Interviewer: Which surface of the target does this binder cover?

Designer: A patch of helix, strand and loop on the GpW protein from Alphaproteobacteria. Nothing here is measured in a lab: structures and outcomes alike are computed predictions.

Interviewer: The target sequence is: MASVTEMQQRLEALLEARDSGALTVRHGDKSVTYRSDSEMAAAIASLEDRISAAQGLRPSRIIYPRTSKGY

The starting 80-residue minibinder is: MSLEEIFEEIDRLLDEIIEEGKKKGFKSADDAHKYLSSLLEEHKQRYIAKVDSPEMREQIAAKFGYDFGPVLWEVQIEMQ

The two are predicted to dock like this:
Amino acid sequence: MASVTEMQQRLEALLEARDSGALTVRHGDKSVTYRSDSEMAAAIASLEDRISAAQGLRPSRIIYPRTSKGY
Amino acid sequence: MSLEEIFEEIDRLLDEIIEEGKKKGFKSADDAHKYLSSLLEEHKQRYIAKVDSPEMREQIAAKFGYDFGPVLWEVQIEMQ
């Protein structure tokens, strides 16, 4: 299980990659490759939920909203 | 079975899939992605078949879609 700090670093890396239009996310000396922007968007949403739950800001959602356009 | 109980089972399943994926010795990110996407799709359909509610089926599908990214991350990081 990743720490909150590690999860926040992953989130920043995902956001930076999306901002540049990349599907490969750099994290230290390593990288993770996704196949689509939609896949990365879902990963970001999942990571945001995990961070919020770990910080006690809100519980993990039982009901996930659909991924939608209009970021 | 409640959606909460289903999600708890899925969380345990995904942890097991991550640990098994770490042991696979994938040679490329593409191989890891193919394996994991196929496996998660299989399990998604299995869980969807257990419920009658279209709303619960959508929630289960969303759960697998949302958590695929973290699974992929954990497996790919360990390949390197």

Each step changes the template, the best binder so far. How does D30->K + L72->V compare with it?

Designer: D30 forms a salt bridge with target R35, and L72 rests on target Y34. Predicted affinity falls far short, with no reliable pose. Lysine may repel the arginine, and valine may not reach the tyrosine.

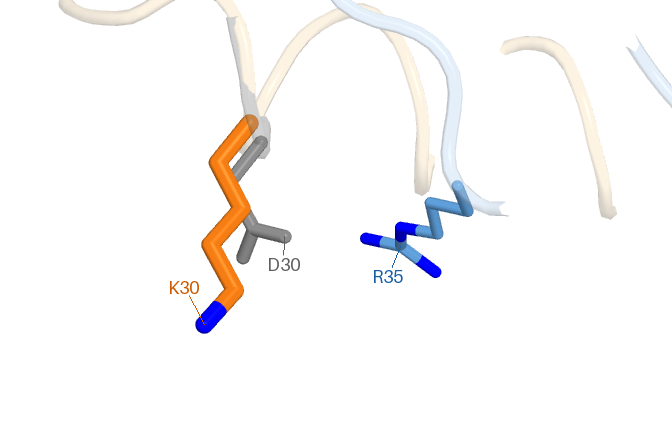
D30->K overlaid on the earlier pose near target R35, with the old side chain gray, the new orange and target residues blue. The close-ups each come from a single predicted structure, whose polar contacts are dashed; the text follows the consensus of the predictions, so the two can differ.

Interviewer: Does Y66->E + E74->Y make the binder less effective?

Designer: Y66 contacts target A45, S46 and Y64, while E74 pairs with target R10. Yes, far less in the prediction, and its placement becomes uncertain. Losing aromatic packing, a charge pair or both could explain it.

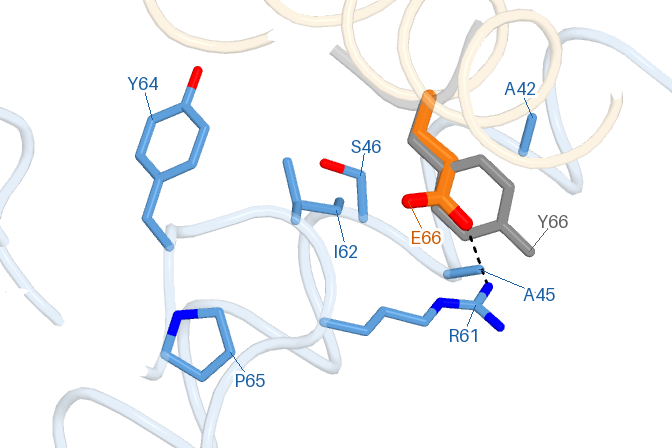
Y66->E near target A45, S46 and Y64.

Interviewer: I need something at least as good as the template. Does D67->S + F68->R qualify?

Designer: D67 bonds with target S46 and R50, and F68 lies against target E39. No, it is predicted to fall far short. No clear pose emerges, perhaps because serine cannot keep the salt bridge or arginine packs poorly.

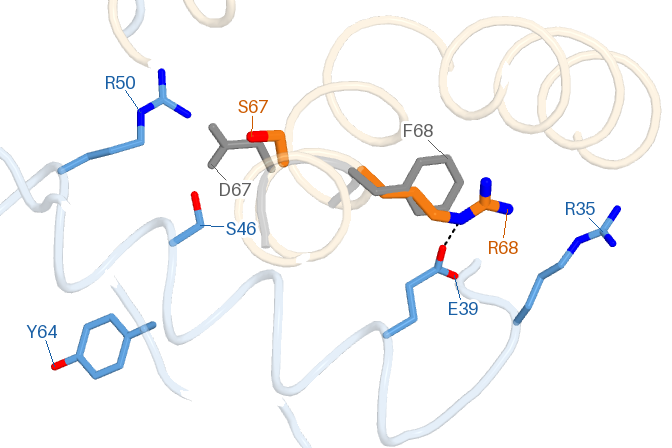
D67->S + F68->R near target E39, S46 and R50.

Interviewer: Is the binder worse after E74->D?

Designer: E74 pairs with target R10. No, modelled binding is about the same, so the template stays. The shorter acid keeps the salt bridge, which probably suffices.

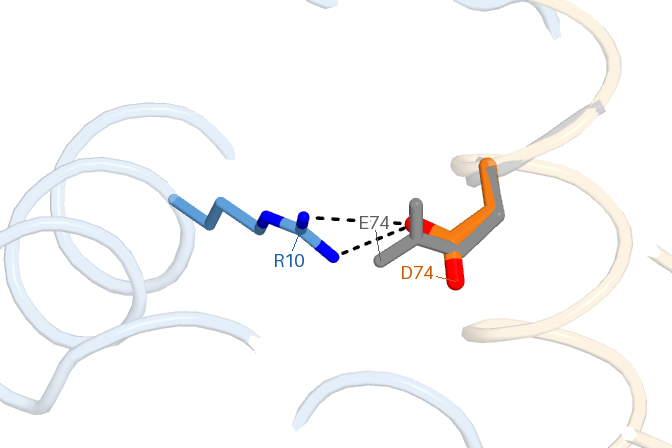
E74->D beside target R10.

Interviewer: How does F68->L + L72->H compare?

Designer: The originals touch target E39 and Y34, respectively. Predicted binding is weaker, with no dependable pose. A smaller side chain at 68 or a more polar one at 72 may loosen the packing.

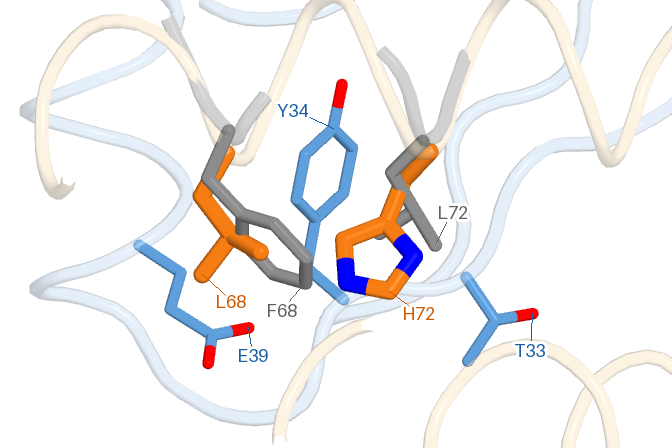
F68->L + L72->H near target Y34 and E39.

Interviewer: Does F7->M + Q76->R weaken binding?

Designer: F7 grazes target R61 and I62, while Q76 rests on target V32 and hydrogen-bonds to the target's T33 backbone. Yes, predicted binding drops sharply, leaving the pose unresolved. Arginine may spoil that hydrogen bond, though either change could be responsible.

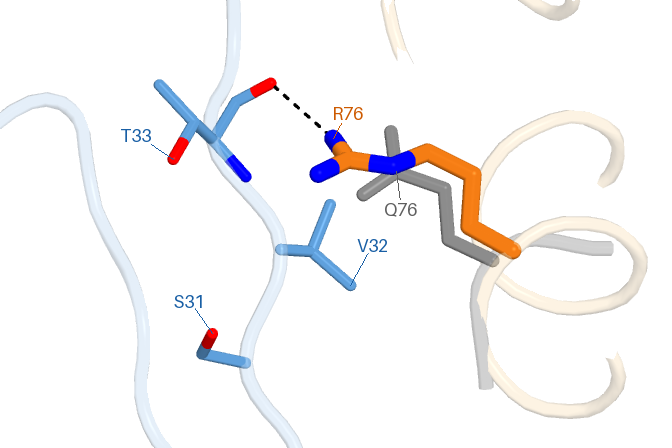
Q76->R near target S31, V32 and T33.

Interviewer: Does S37->R + G65->F clear the template's bar?

Designer: S37 has no stable target partner, and G65 only brushes target A42. Yes, it is predicted to surpass the template, and both changes carry forward. R37 forms a salt bridge with target E39, and F65 covers target A42. Either the added charge pair or the nonpolar contact could help.

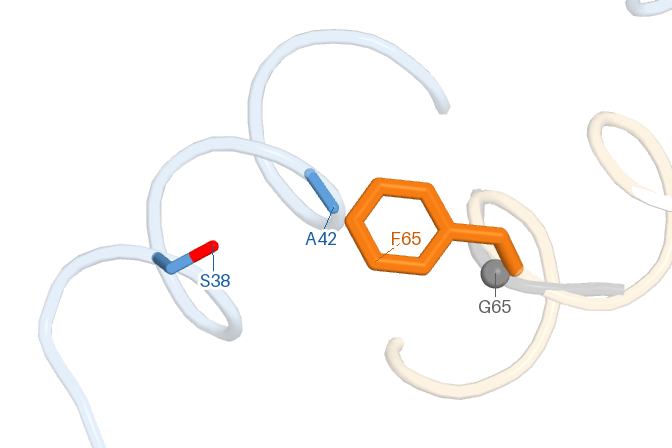
G65->F near target S38 and A42.

Interviewer: Is it a worse binder after E4->Y + P70->L?

Designer: E4 pairs with target R61, and P70 sits against target S46 and R50. No, it is expected to bind better and becomes the template. Y4 has no lasting contact, but L70 adds target L47, and binder G69's backbone hydrogen-bonds to target Y34. Replacing proline may regularize the third helix while adding hydrophobic contact.

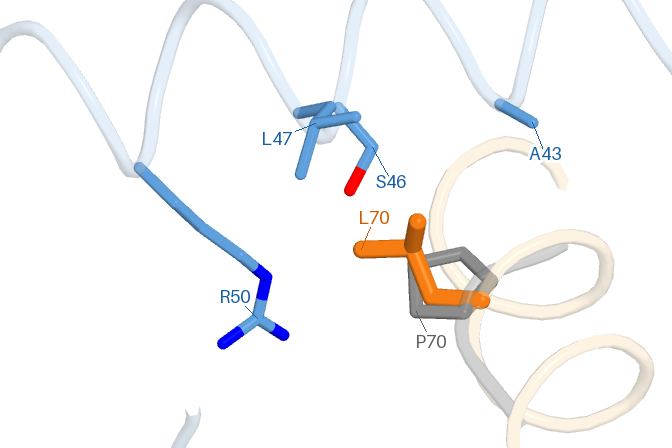
P70->L near target S46, L47 and R50.

Interviewer: How does E74->D compare on this template?

Designer: E74 still pairs with target R10. This time the variant wins in predicted affinity and is kept. D74 retains the bridge, while binder D30 loses a backbone hydrogen bond to target R35. These contacts don't explain the gain, though the shorter acid's value apparently depends on its surroundings.

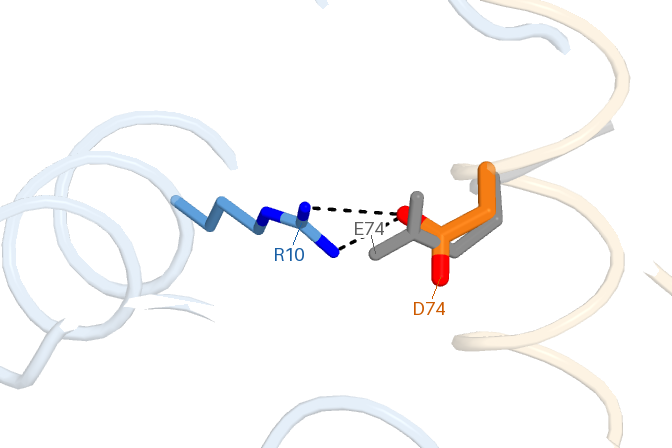
E74->D beside target R10.

Interviewer: Does L3->F + E58->R make it less effective?

Designer: L3 touches target I62, and E58 pairs with target R66. No, it is modelled as about equally effective, and the template stays. F3 keeps its contact, R58 bonds to the target's Y64 backbone, and binder F65 reaches target Y71. Repulsion between R58 and target R66 may offset those additions.

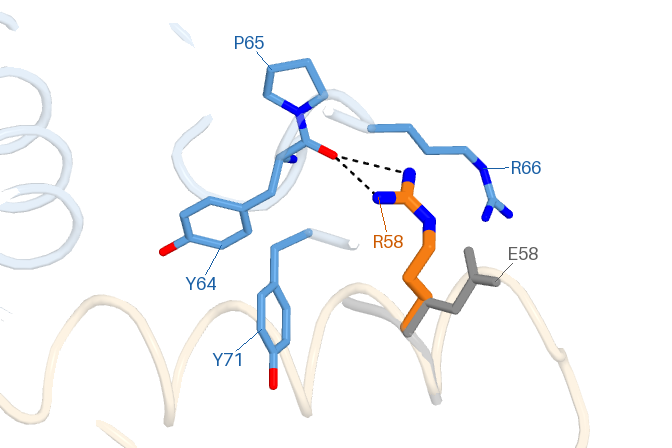
E58->R near target Y64, R66 and Y71.

Interviewer: Is Y4->V + L70->M at least as good?

Designer: Y4 now touches target I62, and L70 nestles among target A43, S46, L47 and R50. No, predicted binding falls short. V4 meets target R61, M70 keeps only target A43 and L47, and binder D11 loses its bridge to target R50. Branched leucine may fill this site better.

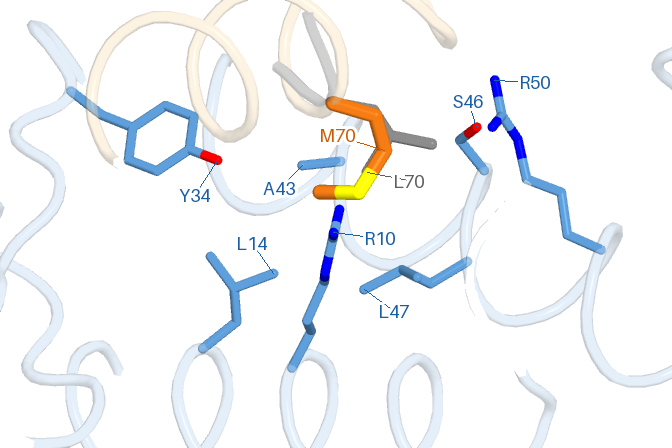
L70->M near target A43, S46, L47 and R50.

Interviewer: Is it worse after R37->S + D74->E?

Designer: R37 pairs with target E39, and D74 with target R10. Yes, it is predicted to bind worse. E74 keeps its bridge, but S37 loses contact. Both reversals may contribute, since aspartate alone improves this background.

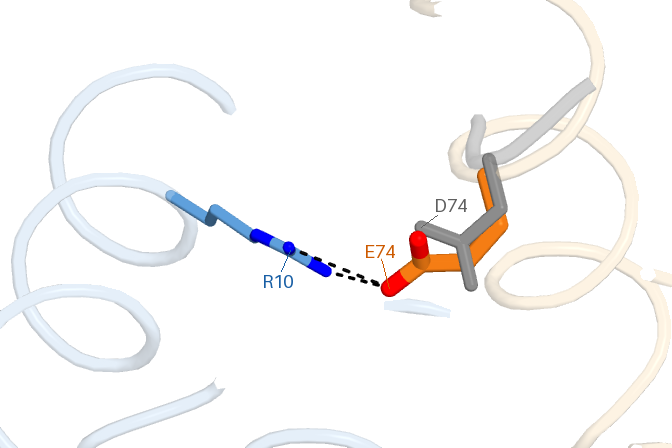
D74->E beside target R10.

Interviewer: How does K34->D + L40->F compare?

Designer: K34 sits near the target's similarly positive R35, while L40 has no consistent target contact. The pair outperforms the template in the prediction and replaces it. D34 bridges to target R35, binder D30 regains its backbone bond there, and binder I77 meets target H27. F40 gains no partner, so turning repulsion into attraction is plausible, although that change isn't tested alone.

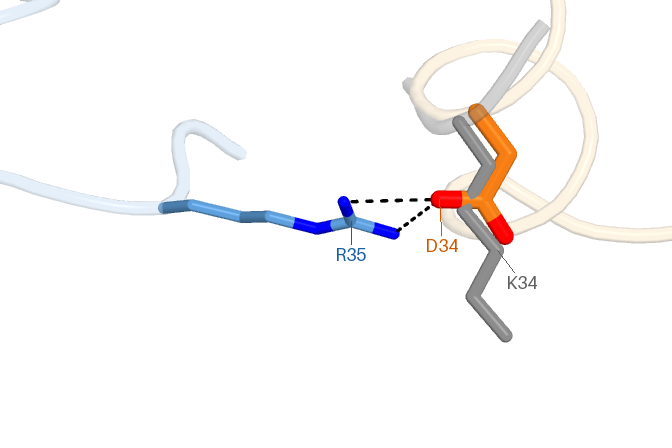
K34->D beside target R35.

Interviewer: Does Q76->Y + I77->L reduce binding?

Designer: Q76 holds target V32 and T33, and I77 contacts target H27, K30 and V32. Yes, predicted binding is far weaker. Y76 merely skims target S31, and L77 still packs but loses the backbone bond to target K30. Binder L70, L72 and W73 shed contacts, although binder E78 gains a bridge to target R10. The helix probably sits less well against the strands.

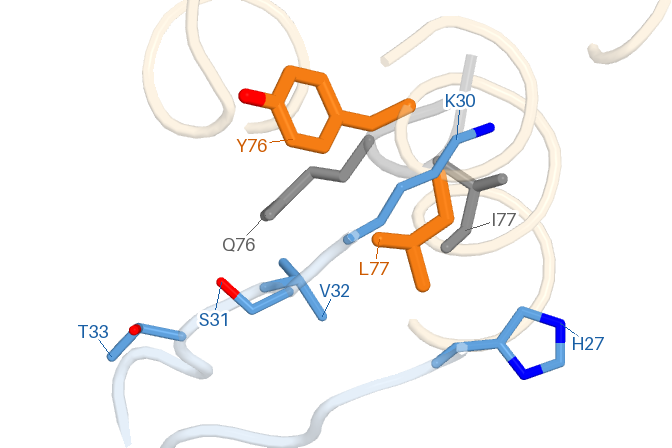
Q76->Y + I77->L near target H27, K30, S31, V32 and T33.

Interviewer: Does A62->M + E78->A meet the template's standard?

Designer: A62 leans on target Y64, and E78 has no steady partner. Yes, it exceeds it in computed binding and carries forward. M62 only grazes target P65 and A78 stays unengaged, so the contacts leave this unexplained.

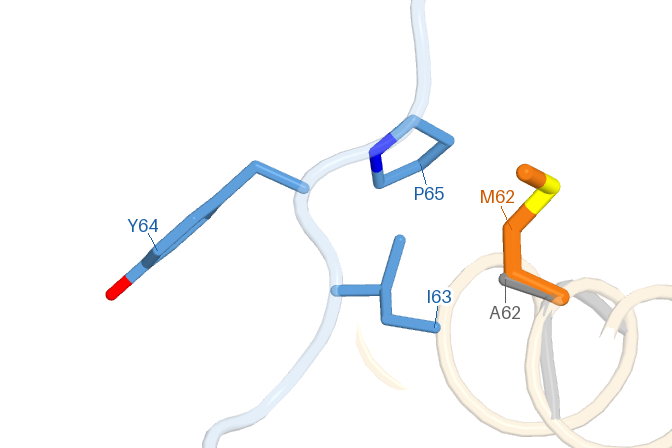
A62->M near target Y64 and P65.

Interviewer: Is the binder worse after L3->I + Q80->F?

Designer: L3 touches target I62, while Q80 lies against target K30 and bonds to the target's S31 backbone. Yes, expected binding is worse. I3 barely reaches target I63, and F80 keeps only the packing. Binder Y4 and R37 gain contacts, but these may not repay the lost hydrogen bond and leucine contact.

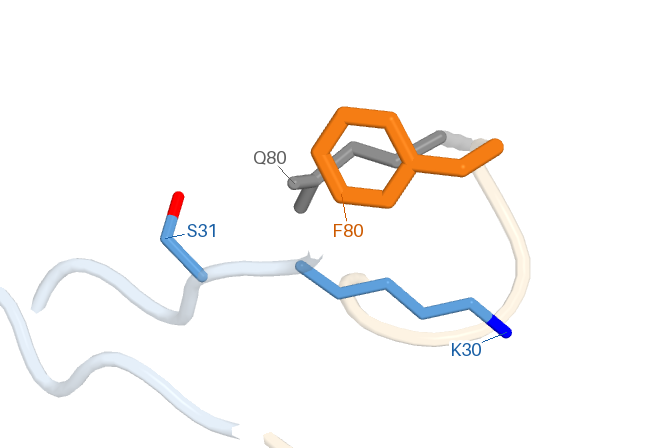
Q80->F near target K30 and S31.

Interviewer: Which design is best overall?

Designer: The one combining E4->Y + K34->D + S37->R + L40->F + A62->M + G65->F + P70->L + E74->D + E78->A. It has a confidently modelled interface and is predicted to bind far better than the start.

Its sequence is: MSLYEIFEEIDRLLDEIIEEGKKKGFKSADDAHDYLRSLFEEHKQRYIAKVDSPEMREQIAMKFFYDFGLVLWDVQIAMQ

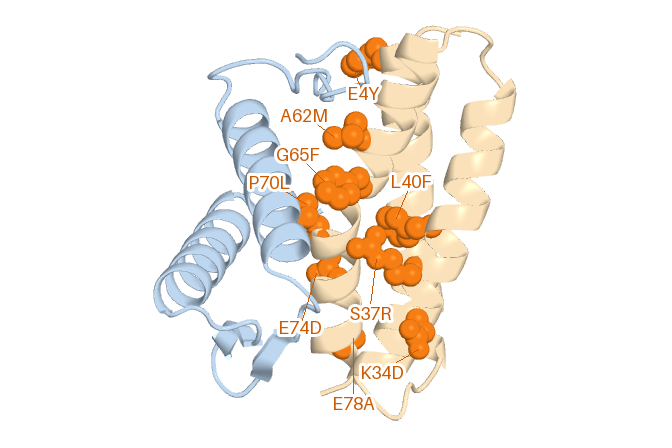
The final complex, with the target pale blue, the binder pale orange and changed side chains as orange spheres.

Interviewer: What does this target want from a binder?

Designer: The predictions favor complementary charges: binder acids at 30 and 34 for target R35, at 11 and 67 for target R50, aspartate at 74 for target R10, and arginine at 37 for target E39. They favor a hydrophobic face on the binder's third helix, with aromatics at 65, 66, 68 and 73, leucines at 70 and 72, and isoleucine at 77. Glutamines at 76 and 80 supply hydrogen bonds to the target's strand backbone.

Most changes come in pairs, so individual preferences remain inferences. Still, the predictions argue against removing those salt bridges, putting polar or smaller residues on the hydrophobic face, or trading the glutamines for bulkier side chains.